# A nanobody against a Liquorilactobacillus DUF1819 family protein

The starting design was a nanobody that sat against a mostly helical face of the target, a DUF1819 family protein from Liquorilactobacillus.

Target sequence: MAKYSASIVSHALWFSEFKEYLNLYLAEKTIDEINELSDDENFLQLKTKKRARQVSRILGNRIQKIDKSILKLFPQLDVSNQKIVDLLGIMLNSQLFSEFLYETYRQEMILGDMKLENFEIQSFFNQKQMENKQVEAWTDQTIKRLKGSFKTFLREASLTKPAKDYDIVTPVLLDHRLHNLMLQHNLEYYLAALEGH

Starting nanobody: QVQLVESGGGLVQAGGSLRLSCAASGSIFSSYPIGWYRQAPGKQRDFLAVIKPDGATKYADSVKGRFTISRDNAKNTAYLQMNSLKVEDTAVYYCAAADYKYTGQAYWGQGTQVTVSS

Predicted structure:
């Protein structure tokens, strides 16, 4: 049985912060050193000391899951592809969000009309609740917040564009070097989710 | 492997009704979203409707209110009930299924002709 977490309801792409964090990591600072720098200096310029600690650790977790060859490519990528590397970090730390992209977002590209509607997002959670006792126990409020978070991640990564009654699916054009590195590192599941294969 | 066969096409007068069937072979029909599409000569294939494994449905604006998609998992069959047919609905109609959880493989039927006469 998959074990899911609802903790990402308070998360964001944090693209600007991710770039700053990654710059230090690529300059050979360790995750521990960067987190300590965040604690001491709030270099991410977040509103509270508590928030600075929280966001710094989340960003560190994303970077730890991404192969260094992909991270080294990051500065050479356009903004679209850079956002996808950040999003990949979220996917690698959240099985639920990865499955949402693979099963629901991708379906719009395979069989759908490139329109991601609220009922389709609800259908994803309905299915997970039928399959998983942990998800079955989540409150309607938790599900509502997760739906909002998933829509926001997609919009911030430019994988959707909001419209009146739905989000328009706008698939990324992956840089061929990023695509090839993802294949080399056995990330076919994530490529399929992003490209609609 | 999933194989899909459409049936129920034919000639019908404008304003009439027709029910298309999509019979599937394979043990995992109930796990797949099933969609209906159509293609008129010289045009691109159009999305019409999809029914998800949980029963949720979506329709193209051009057919909303006139067409109804349904499924009978015990019979491994999906249906498209088409009412208030127009000459513009003349096309070859296709059903499709996708293995959305694992391979992403889409399976297409051979199509059934629907001709709407004035």

All structures and outcomes here were computed, and none was measured. Residues are numbered sequentially along each chain, not by an antibody scheme.

The nanobody's P33, Y37 and A98 gathered around target L111, with framework F47 against the adjoining loop. In CDR2, K52 and K58 paired with acidic target residues, while D54 hydrogen-bonded to target S123. CDR3 lay along target Y102, E103 and R106. Each candidate was made from the working design, the best so far, and compared with it.

## 1. Y100W

Y100W in CDR3 ranked worse. Tryptophan kept tyrosine's contacts with target E103 and R106 and also reached Q127. However, binder P33 lost target L111 and binder K52 lost its salt bridge, suggesting that the larger ring shifted the fit elsewhere.

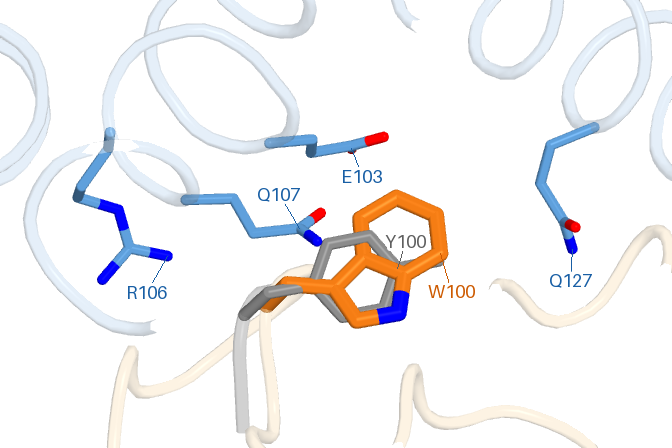
Y100W near target E103, R106, Q107 and Q127, with the old side chain gray, the new one orange and target residues blue. In every panel, a dashed line is a polar contact in that particular model; only those that persist from model to model count as bonds in the text.

## 2. D54E and G104L

With D54E in CDR2 and G104L in CDR3, the candidate scored far below the working design. D54 had bonded to target S123, and G104 had grazed target R106, I110 and H197. The new complex could not be placed reliably, so neither replacement could be singled out.

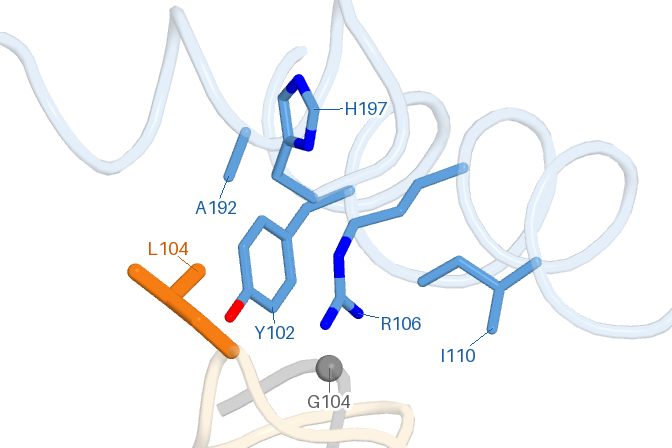
G104L with target Y102, R106, I110, A192 and H197.

## 3. A56L

The CDR2 replacement A56L was expected to hurt. Leucine met target F119 just as alanine had, while binder D54 lost its close fit against target S123. The extra bulk may have displaced the loop without finding a new partner.

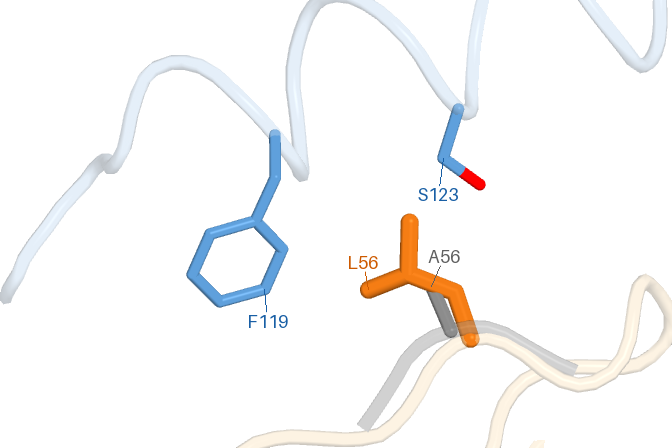
A56L beside target F119 and S123.

## 4. G104R

The modelled interface deteriorated with G104R. Unlike glycine, arginine lay against target E188, A192 and H197, and its backbone bonded to R106. Binder T103 gained a backbone hydrogen bond, but binder Y100 and Y102 lost theirs. Making room for a side chain probably rearranged CDR3.

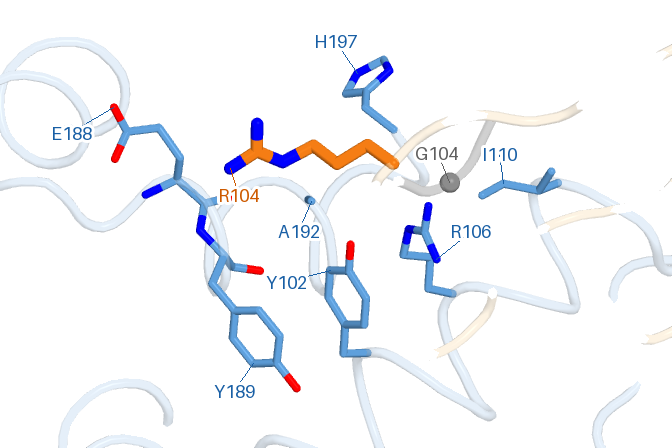
G104R among target Y102, R106, I110, E188, Y189, A192 and H197.

## 5. Y102G

Y102G in the nanobody's CDR3 left the ranking about level and was not kept. Glycine preserved the backbone hydrogen bond to the target's own Y102, so the binder's ring appeared dispensable.

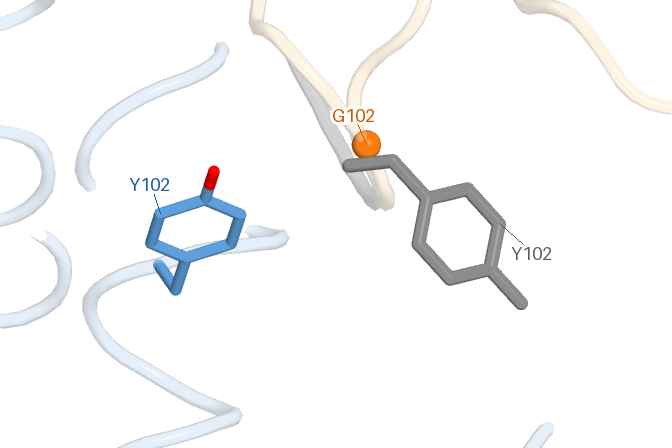
Binder Y102G opposite target Y102.

## 6. G104V

G104V ranked below the working design. Valine made firmer contact with target H197, but binder Y100 lost its bond to target R106, and binder K52 traded its salt bridge for a hydrogen bond to target Q107. As with arginine, the loop seemed to accommodate a side chain poorly here.

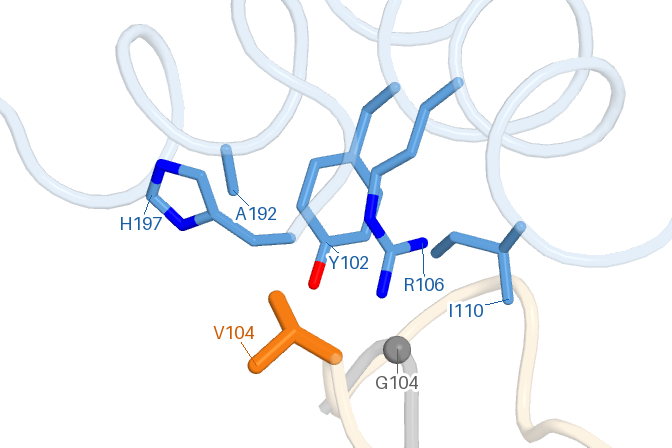
G104V with target Y102, R106, I110, A192 and H197.

## 7. P33V

P33V in CDR1 improved the modelled interface and entered the working design. Valine touched the same target residues as proline, Q107 and L111. In CDR3, Y100 exchanged its bond to target R106 for one to Q127, and T103 gained hydrogen bonds to target Y102. A branched hydrophobic side chain with a freer backbone may have let the loops settle better.

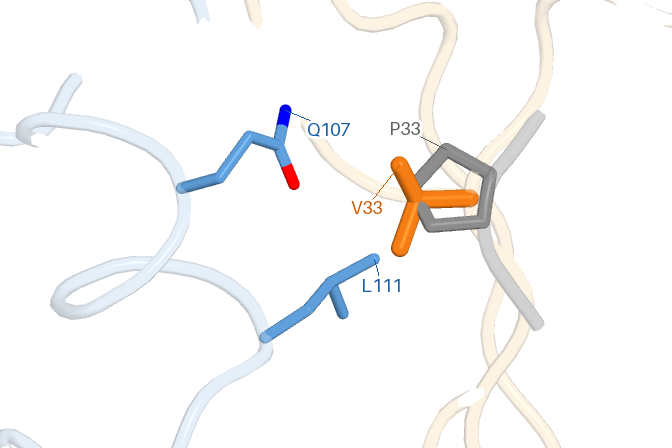
P33V against target Q107 and L111.

## 8. D54E

Alone, D54E ranked far worse. Aspartate had fitted against target S123 and now bonded to both S123 and N126, whereas glutamate kept only the S123 bond. Binder K52 and A56 also lost target E120 and F119. One extra methylene apparently pushed CDR2 out of position.

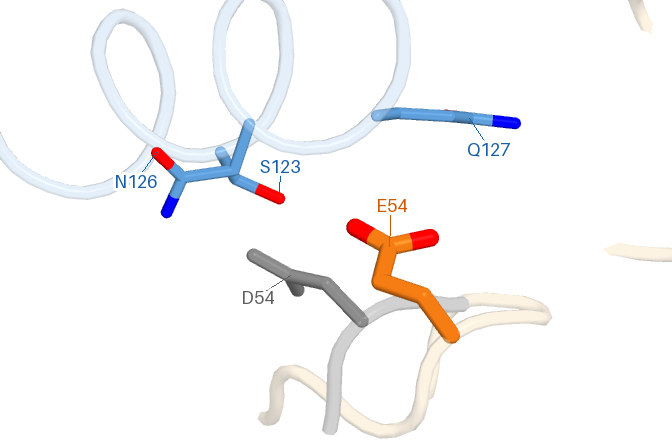
D54E near target S123, N126 and Q127.

## 9. Y102E

Y102E in CDR3 made little predicted difference and was set aside. The backbone bond to target Y102 persisted, joined by another to R106. Since tyrosine, glycine and glutamate fared alike, this position seemed to work through its backbone.

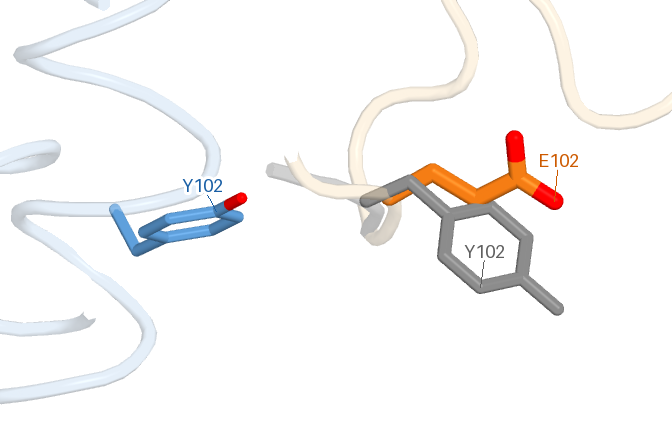
Binder Y102E opposite target Y102.

## 10. K52V and Y100R

Together, K52V and Y100R scored below the working design. Valine gave up lysine's contact and salt bridge with target E120 and only brushed S123. Arginine kept tyrosine's partners, target E103 and Q127, and added Q107, R106 and S123, while binder T103 lost a hydrogen bond. The added contacts brought no net gain, though the cost could not be assigned to either replacement.

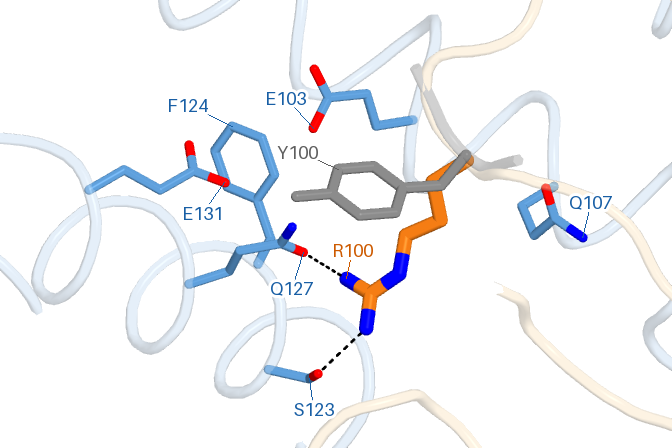
Y100R among target E103, Q107, S123, F124, Q127 and E131.

## 11. D54S and T103W

The modelled interface deteriorated sharply with D54S and T103W. Serine lost aspartate's bonds to target S123 and N126. Tryptophan reached target A192 but kept only the backbone bond to target Y102. CDR2 again let go of target F119 and E120, though either replacement could have contributed.

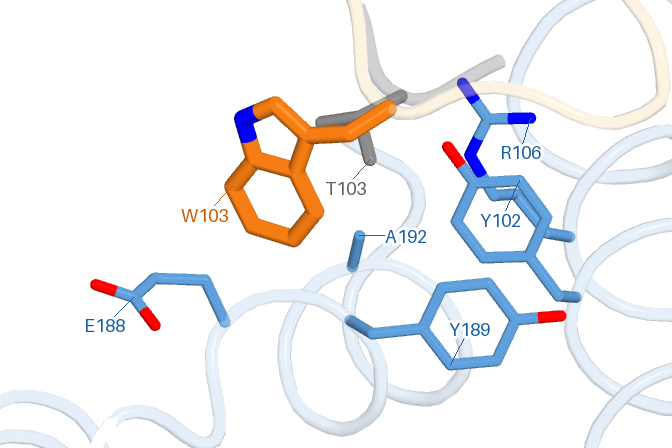
T103W with target Y102, R106, E188, Y189 and A192.

## 12. D54E and Y100W

Combining D54E with Y100W ranked far worse. Glutamate retained only its bond to target S123, and tryptophan swapped tyrosine's bond to target Q127 for a backbone bond to R106. The CDR2 losses matched those from D54E alone, so tryptophan offered no evident rescue.

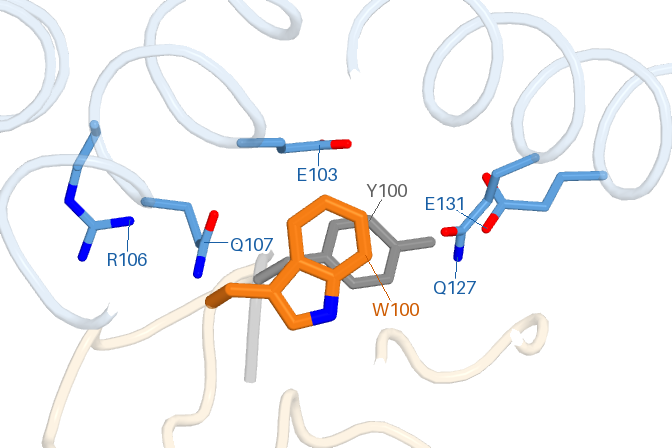
Y100W with target E103, R106, Q107, Q127 and E131.

## 13. D99E

D99E in CDR3 was expected to hurt badly. Aspartate had no consistent target contact, while glutamate gained a backbone bond to target Q107. Yet binder K52 lost target E120, and binder D54 loosened against target S123. D99 may have supported the loop's shape, as local contacts did not explain so large a drop.

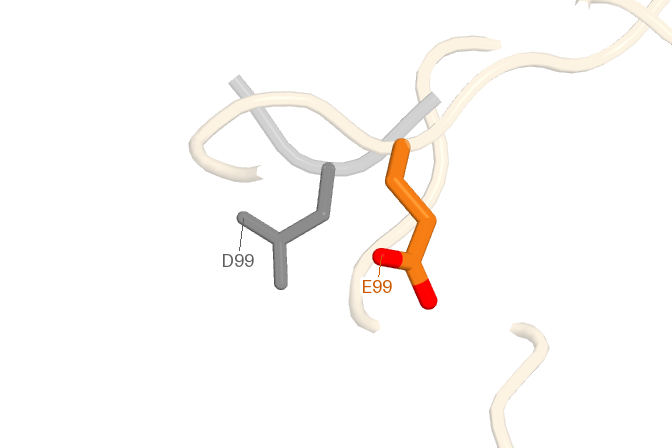
D99E, with no target residue close enough to be drawn.

## 14. K52L and A56G

The CDR2 pair K52L and A56G scored above the working design and was carried forward. Leucine gave up the salt bridge but lay against both target F119 and E120, while glycine largely withdrew from F119. Binder T103 switched its bonding from target Y102 to R106. Leucine may have covered the aromatic ring in space freed by glycine, but neither replacement was tested alone.

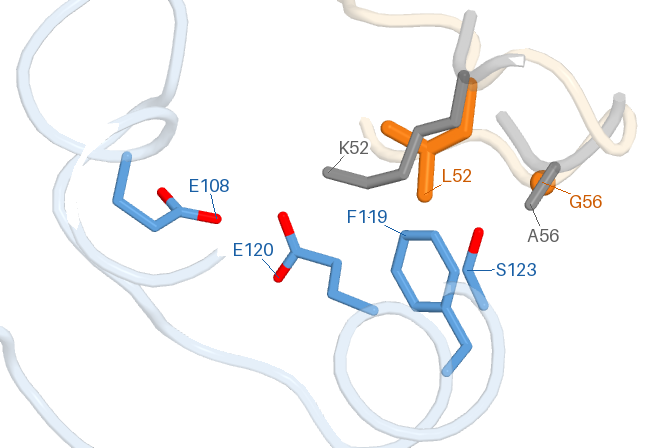
K52L and A56G near target E108, F119, E120 and S123.

## 15. A98L

A98L in CDR3 ranked better and was kept. Alanine had touched only target L111, whereas leucine also reached Q107 and I110, plausibly filling out a hydrophobic patch. The backbone bond to target R106 passed from binder T103 to G104.

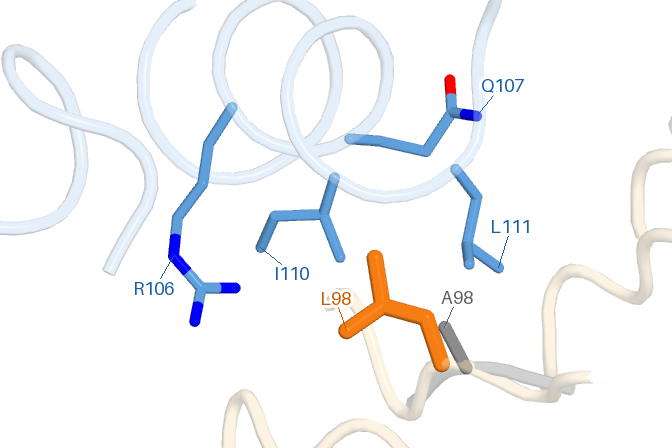
A98L against target R106, Q107, I110 and L111.

## The final design and what the target favored

The best design carried P33V, K52L, A56G and A98L. It ranked far above the start, with a confidently predicted interface.

Final nanobody: QVQLVESGGGLVQAGGSLRLSCAASGSIFSSYVIGWYRQAPGKQRDFLAVILPDGGTKYADSVKGRFTISRDNAKNTAYLQMNSLKVEDTAVYYCAALDYKYTGQAYWGQGTQVTVSS

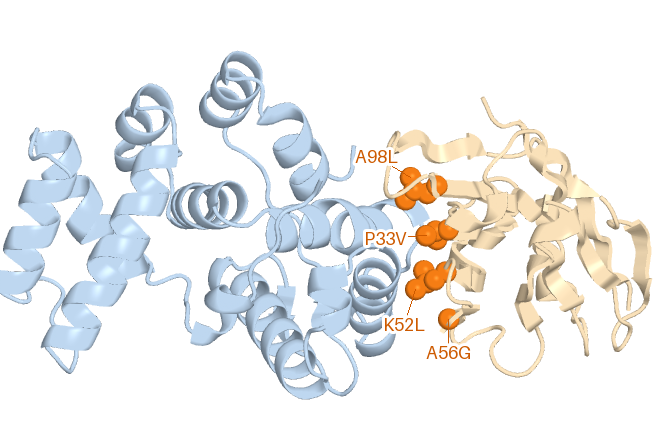
The final complex, with the target pale blue, the binder pale orange and side chains that differ from the start as orange spheres.

The predictions favored hydrophobic cover around target L111, supplied by binder V33 and L98 alongside framework Y37 and W108. At target F119, they favored binder L52 paired with G56, even without a salt bridge from position 52. The short acidic D54 suited target S123.

Binder K58 paired with target E108, D113 and E120, binder K101 with target E131, and binder F47 rested on target G112 and D113. These positions were never varied, so their importance was inferred from contacts alone.

The predictions argued against lengthening binder D54 or D99, placing leucine at 56, enlarging Y100 to tryptophan, or adding a side chain at G104. Binder position 102 tolerated very different residues. Overall, new contacts were seldom favored when the existing fit of CDR2 or CDR3 was disturbed to make them.